Q: The target is a Nudix hydrolase domain-containing protein from Thermosporothrix: MLLMQREDLRCWSLPGGMVEPGEVASEAARREVFEETGINVHLTQLVGVYATPHFDRGHKMLFAGYPSGGTLQPCPIEALDAGYFLPQRLPETLLWWHRYMIEDMLKGVTGTFQILNVRWPPEYPSRAEAFAALREDAGLYVTFQKHFCTGNEDDREIMW

The starting minibinder is: SEAIITEEYLILNSPQYGLVEVEKKYISEENIKEALRLFEEFKRLEKEGKPKEEVAAAMHKAIEYVRKVTGGKGVKPFAVQVSS

The predicted pose of the binder on its target:
């Protein structure tokens, strides 16, 4: 797996980001991976769509693919680190829903639609509150990593 | 950086330069030997402290050899996500 360590939460995650106006999802996927990691990718399949209604009200499109060129150059603004991980040795601080998404892809899942019940911590119930708290108390990184990197099967709903 | 051969898989792994994992039933022993030779050349360049682009190209060559000789069959994919 190609993963990046997020600057904002210090958790590991799949590379990716927002689809821009006038951009199709596959263009956004290739652009975001290159911007964040310096790696060009070739996409081969759409695995599924994963909705996050309680976190950012977004829909995540998961693609399967492979690196096709470039040199690993983590974005100095968005990434603390980036690297290649064996599927059997994924980092412990990987976002819990990204772990399930990777597992689905590796199992050969295609065409799934799921709801991921990702939530902000109860004490900081929004993005703005969470990042304001992190700016005032760096000790919260460990707390937030526990929150975002520990999940279970009951935290998701498989529609199909 | 390591090459791993199990009963079921050939794995070429570098945390900085790349990764490929393929089911051995799709790759011959002769092609495994050539893949390992290309991987050892990559490791030599890495150990010699060659420029990142040169080292990356050598790793890419080993990975592309595995993909070419298998036609991509049994090669584990990578994941990418985007939001809208």
């Amino acid at each position: 797996m190609l993963l990046m360590q997020r600057e904002d939460l210090r958790c590991w995650s799949l590379p990716g980001g927002m689809v821009e106006p006038g951009e199709v999802a596959s263009e956004a996927a290739r652009r975001e991976v290159f911007e964040e990691t310096g790696i060009n990718v070739h996409l081969t399949q759409l695995v599924g769509v994963y909705a996050t209604p309680h976190f950012d009200r977004g829909h995540k499109m998961l693609f399967a693919g492979y690196p096709s060129g470039g040199t690993l150059q983590p974005c100095p603004i968005e990434a603390l680190d980036a690297g290649y991980f064996l599927p059997q040795r994924l980092p412990e601080t990987l976002l819990w829903w990204h772990r399930y998404m990777i597992e689905d892809m590796l199992k050969g899942v295609t065409g799934t639609f799921q709801i991921l019940n990702v939530r902000w911590p109860p004490e900081y119930p929004s993005r703005a509150e969470a990042f304001a708290a992190l700016r005032e108390d760096a000790g919260l990184y460990v707390t937030f990593q526990k929150h975002f990197c520990t999940g279970n099967e009951d935290d998701r709903e498989i529609m199909w | 950086s390591e090459a791993i051969i199990t009963e079921e898989y050939l794995i070429l792994n570098s945390p900085q330069y790349g990764l490929v994992e393929v089911e051995k039933k799709y790759i011959s022993e002769e092609n495994i030997k050539e893949a390992l030779r290309l991987f050892e050349e990559f490791k030599r360049l890495e150990k010699e402290g060659k420029p990142k682009e040169e080292v990356a190209a050598a790793m890419h060559k080993a990975i592309e050899y595995v993909r070419k000789v298998t036609g991509g069959k049994g090669v584990k994919p990578f994941a990418v996500q985007v939001s809208s």

A: All structures and binding outcomes here are predictions, with no measurements behind them.

Q: Is binding gained or reduced with E21Q/R67V in the binder?

A: Greatly reduced, by prediction. Binder Glu21 only grazes target Leu86, Pro87 and Gln88, while Gln21 hydrogen-bonds to that glutamine. Binder Val67 rests against target Tyr66, as Arg67 does. These contacts don't explain the loss, though valine may suit the binder's second helix poorly. The starting design remains the current lead.

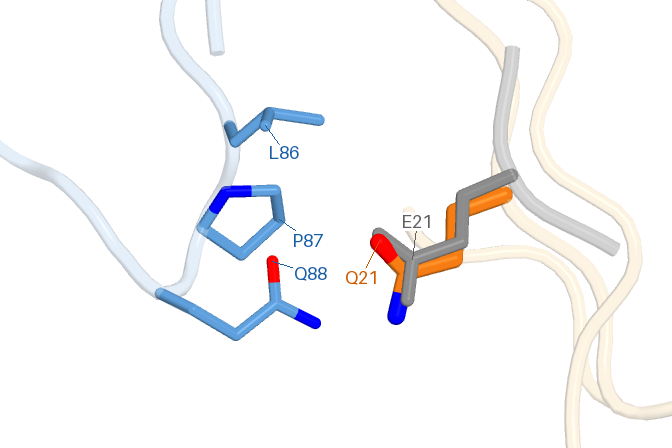
E21Q beside target Leu86, Pro87 and Gln88, with the old side chain gray, the new one orange and target residues blue. Throughout, dashed lines are the polar contacts of just the one model drawn; the discussion ignores those that don't recur across predictions.

Q: Is binding preserved in the E21K/V82I mutant?

A: No, predicted binding falls steeply. Val82, on the binder's fourth strand, nestles among target Val19, Ala25, Ala28, Ala29 and Met61. The mutant has no reliable bound arrangement. Isoleucine may overfill that pocket, but the charge reversal at binder position 21 could also matter.

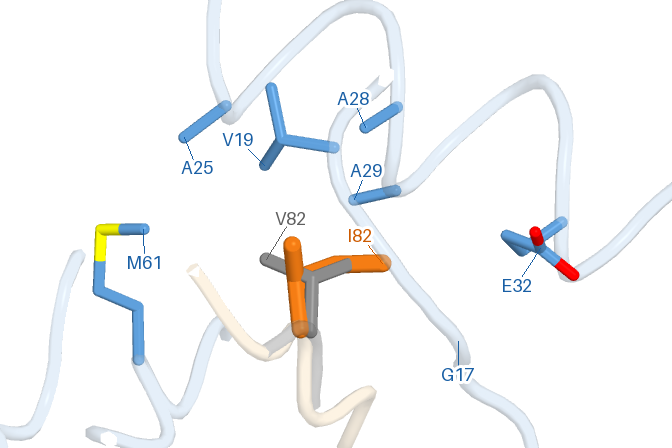
V82I among target Val19, Ala25, Ala28, Ala29 and Met61.

Q: If Y17L/Q81N were built, would it beat the current lead?

A: Probably not; it is expected to fall far short. Binder Tyr17 skims target Tyr84, while binder Gln81 contacts target Leu14 and forms a backbone hydrogen bond with target Pro15. Both substitutions shrink the side chain, but the mutant cannot be placed with confidence, so the cause is unclear.

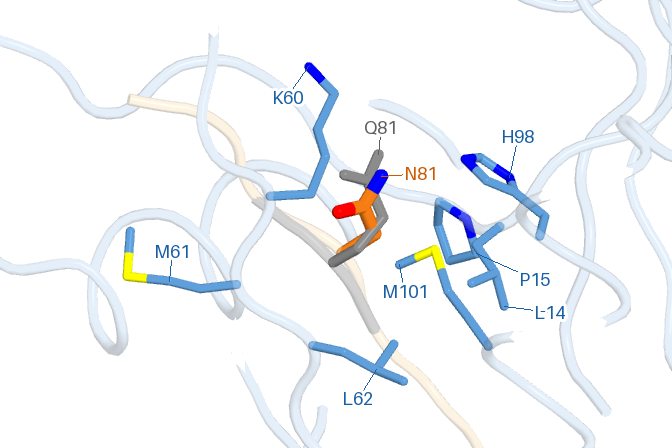
Q81N near target Leu14, Pro15, Leu62 and His98.

Q: Does N13V/Q81I gain or lose binding?

A: It gains in the prediction and becomes the current lead. Binder Val13 touches target Leu86, as Asn13 does. Binder Ile81 keeps glutamine's contacts with target Leu14 and Pro15 and adds Leu62 and His98, although binder Ser84 leaves target Val19. Both new residues are nonpolar and beta-branched, which plausibly suits strands lying against hydrophobic surfaces. Neither can be credited alone.

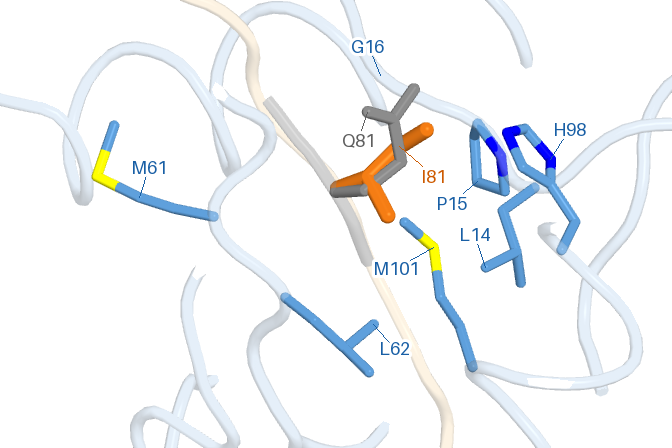
Q81I near target Leu14, Pro15, Leu62 and His98.

Q: Does binding hold up with E2Y/R67K/F78M?

A: No, it is predicted to drop sharply. Binder Tyr2 trades glutamate's salt bridge with target Arg89 for contact with Leu86, and binder Lys67 scarcely reaches target Tyr66, where arginine packs. Replacing binder Phe78 with methionine gives up target Met1 and Tyr84 while adding Val41. The lost charge pair and altered packing may both contribute.

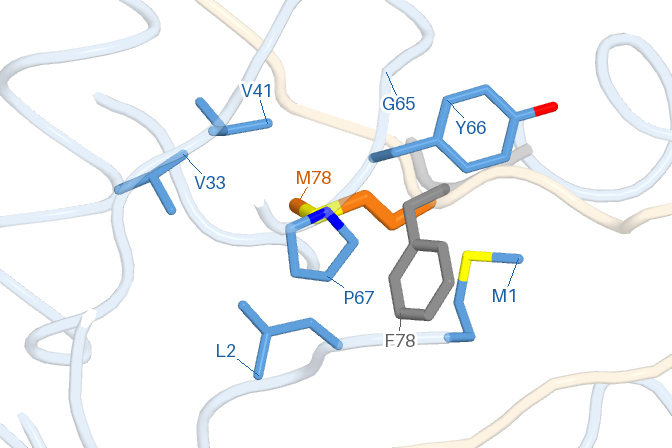
F78M with target Met1, Leu2, Val41, Tyr66 and Pro67.

Q: Would a Y17F/K52V/A79L mutant outdo the current lead?

A: Probably not; its computed binding is much weaker. Binder Phe17 stays at the fringe of target Tyr84. Binder Val52 loses lysine's contact with target Thr71 and its hydrogen bond to the Leu72 backbone. Binder Leu79 extends alanine's contacts, target Leu14 and Met105, to Met1, Leu62, Ala64 and Ile102, but binder Phe78 loses target Met1 and Tyr66. The added bulk may displace its neighbor.

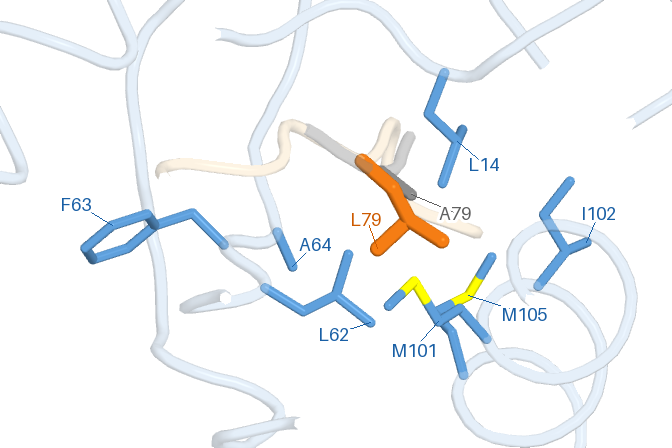
A79L among target Leu14, Leu62, Ala64, Ile102 and Met105.

Q: Is binding gained or reduced with Q16I/G18I/K52R?

A: Heavily reduced, the prediction says. In the current lead, binder Gln16 and Gly18 brush target Tyr84, and binder Lys52 engages target Thr71 and Leu72. No dependable complex emerges for the mutant. Isoleucine may not fit where the binder's third strand has glycine, but that is conjecture.

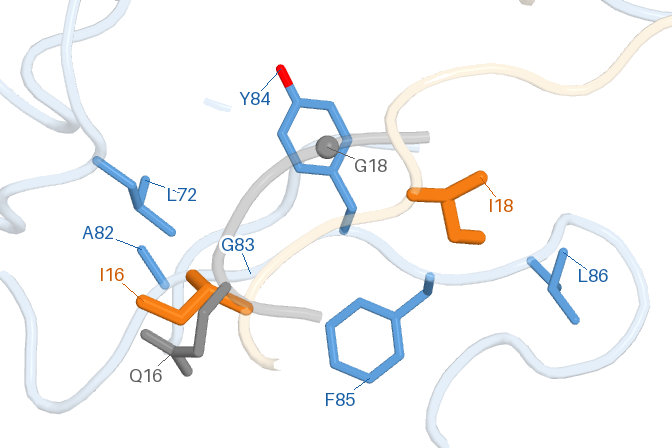
Q16I and G18I near target Leu72, Tyr84 and Leu86.

Q: Is binding preserved with Q16E/L19I?

A: No, modelled binding is reduced. Binder Glu16 remains as peripheral as glutamine, and binder Ile19 keeps leucine's contacts with target Tyr84, Phe85 and Leu86. Elsewhere, binder Lys52 lets go of target Thr71 and Leu72, and binder His60 moves from target Ser68 to Gly69, so the cost may be indirect.

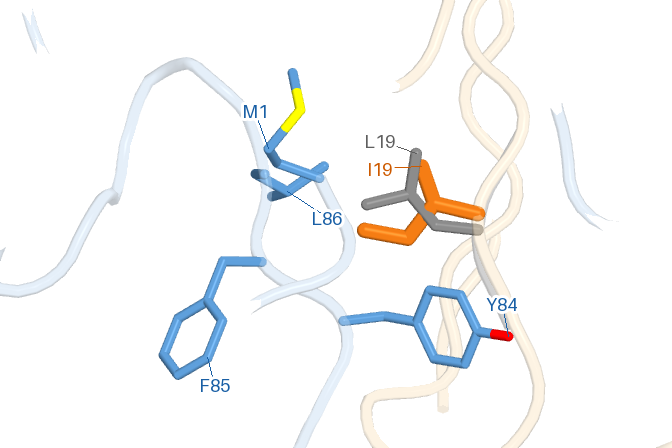
L19I beside target Tyr84, Phe85 and Leu86.

Q: Assuming P15L/K52L/E53D were made, would it beat the current lead?

A: Probably not; it is predicted to trail by a wide margin. Binder Pro15 makes a backbone hydrogen bond with target Tyr84, and binder Glu53 grazes target Thr71. The mutant's placement is uncertain. Losing proline may loosen its loop, and binder Leu52 lacks the amino group that lysine can offer the backbone of target Leu72.

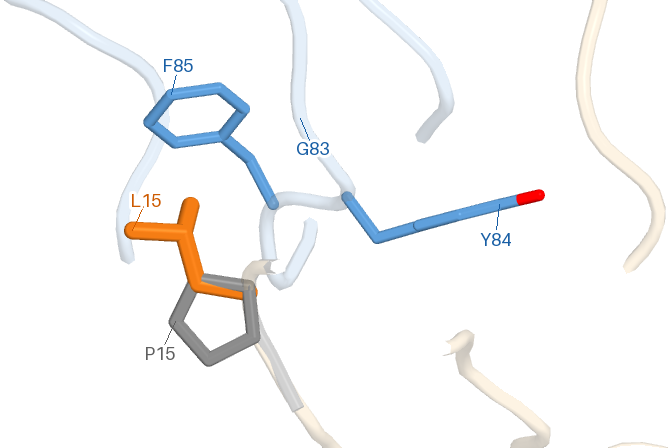
P15L beside target Gly83, Tyr84 and Phe85.

Q: Does binding rise or fall with Q16E/I32R?

A: It falls in the prediction. Binder residue 16 still only skims target Leu72 and Tyr84, and binder residue 32 has no lasting target contact in either form. Binder Lys52 loses target Thr71, and binder His60 again shifts from target Ser68 to Gly69. Arginine might disturb the binder's first helix, but the contacts give no clear cause.

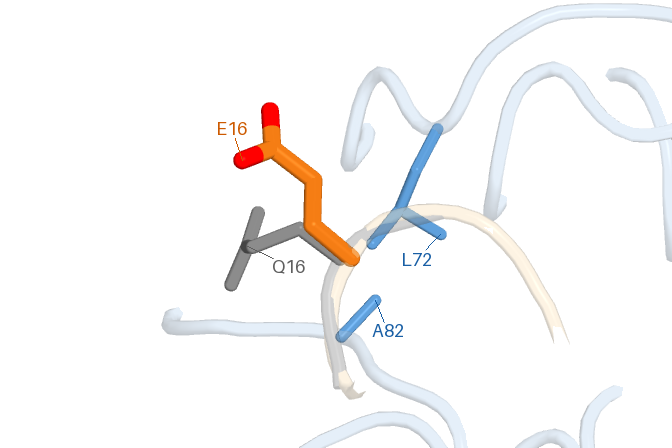
Q16E near target Leu72 and Ala82.

Q: Does the E2N/E64V/P77A mutant retain binding?

A: No, a large loss is predicted. Binder Asn2 forfeits the salt bridge to target Arg89, and binder Val64 loses glutamate's faint touch on target Pro67. Binder Ala77 meets target Gly65 instead of proline's partners, Ala64 and Met105. A new hydrogen bond from binder Lys76 to the backbone of target Leu106 apparently cannot offset the missing charge pair and a possibly floppier loop.

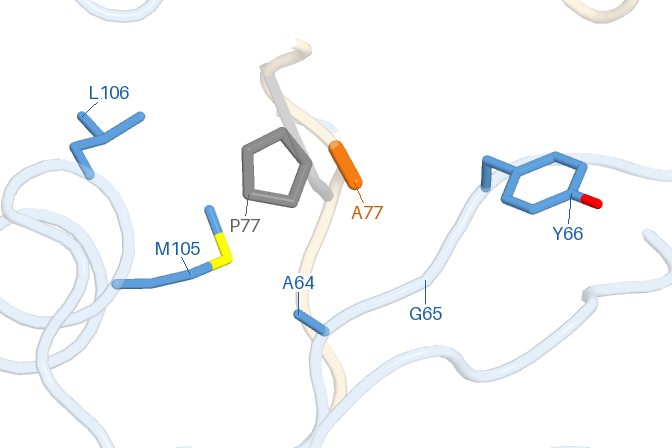
P77A with target Ala64, Gly65, Met105 and Leu106.

Q: Would Q16V/L19M/F78L bind better than the current lead?

A: Probably not; it is expected to be far weaker. Binder Val16 stays marginal, and binder Met19 loses leucine's contact with target Phe85. Binder Leu78 keeps the backbone bond to target Gly65 and reaches Val41, but gives up Met1, Leu2 and Tyr84. Thinner packing at both sites may be responsible.

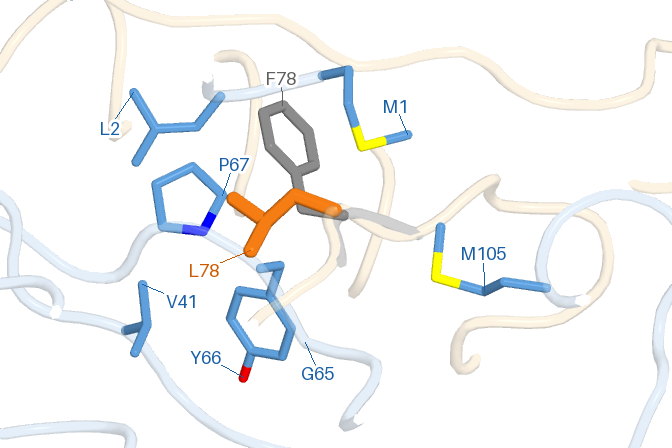
F78L with target Met1, Leu2, Val41, Gly65 and Pro67.

Q: Is binding gained or reduced with Q16E/K50A/F78I?

A: Gained, by a large predicted margin, making this the current lead. Binder Glu16 now settles against target Leu72, while binder residue 50 has no steady target contact before or after. Binder Ile78 exchanges target Met1, Tyr66 and Tyr84 for Val33 and Val41, keeping Leu2, Pro67 and the Gly65 backbone bond. Other contacts shift too: binder Ile11 gains target Leu86 as binder Leu19 leaves it.

Unlike methionine or leucine here, isoleucine is beta-branched and reaches target Val33, so it may suit both strand and pocket. Q16E also appears in two losing mutants, which points toward F78I, but no mutant isolates it.

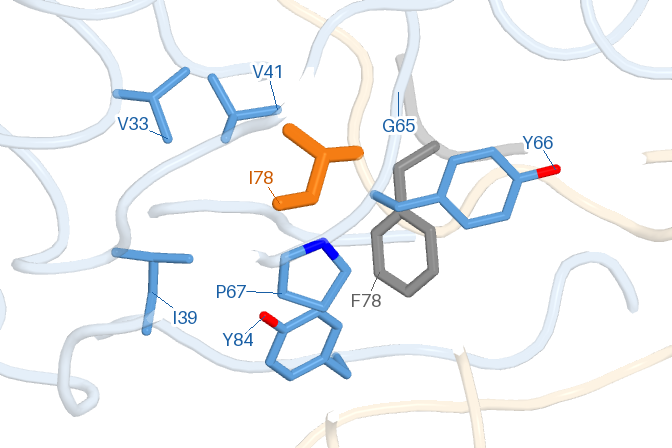
F78I with target Val33, Val41, Gly65 and Pro67.

Q: Is binding preserved with G18D/P77R?

A: No, it is predicted to be far lower. In the current lead, binder Pro77 lies against target Tyr66, Pro67 and Tyr84 and shares a backbone hydrogen bond with Leu2, while binder Gly18 brushes target Tyr84. The mutant finds no convincing position. Larger, charged residues may fit this mostly nonpolar patch badly or distort the binder's backbone.

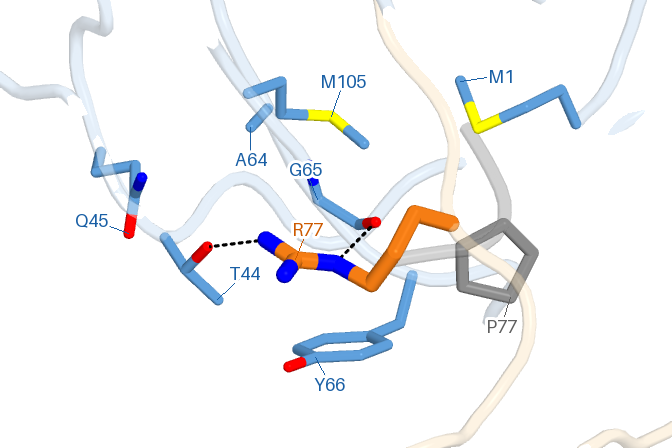
P77R near target Met1, Gln45, Ala64 and Tyr66.

Q: If E16N/V80Y/S83N were built, would it beat the current lead?

A: Probably not; predicted binding is much worse. Binder Asn16 nearly loses target Leu72. Binder Val80 fits among target Pro15, Ala29, Val33 and Phe63, whereas tyrosine lies against Val33, Val41, Leu43 and Gly65, suggesting the ring is too big for the original pocket. Binder Asn83 keeps serine's contacts and adds a hydrogen bond to target Lys60, without rescuing the mutant.

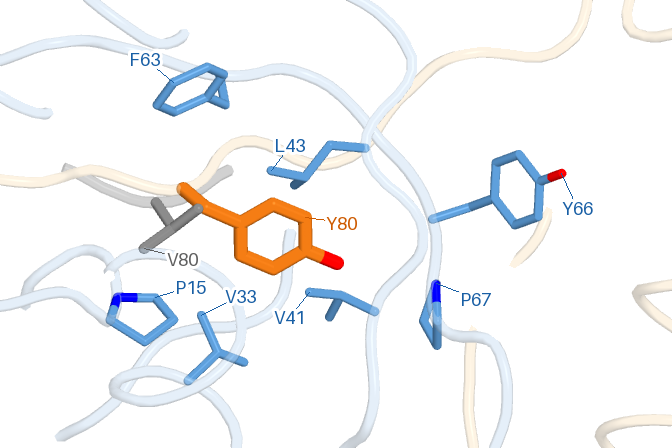
V80Y among target Pro15, Val33, Val41, Leu43 and Phe63.

Q: Which design comes out best overall?

A: The one carrying N13V/Q16E/K50A/F78I/Q81I, predicted to bind far better than the start, with a confidently modelled interface: SEAIITEEYLILVSPEYGLVEVEKKYISEENIKEALRLFEEFKRLEKEGAPKEEVAAAMHKAIEYVRKVTGGKGVKPIAVIVSS

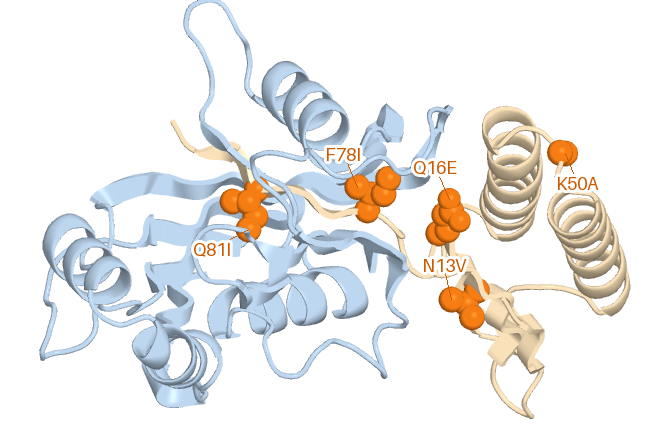
The final complex, with the target pale blue, the binder pale orange and side chains that differ from the start as orange spheres.

Q: What does this target want from a binder?

A: The predictions favor a strand, binder residues 78 to 83, whose backbone pairs with target Gly65, Phe63 and Met61 on one side and Pro15, Gly17 and Val19 on the other. They favor beta-branched hydrophobic side chains along it, isoleucine at 78 and 81 and valine at 80 and 82, with small residues at 79 and 83. Around the strand, the best design has binder Glu2 paired with target Arg89, nonpolar binder Ile11 and Val13 on target Leu86, and binder Glu16 against target Leu72.

The predictions argue against enlarging binder positions 79, 80 or 82, removing the charge of Glu2, or replacing the binder's Pro15, Gly18, Arg67 or Pro77. Because the substitutions always come in groups, each of these preferences is an inference.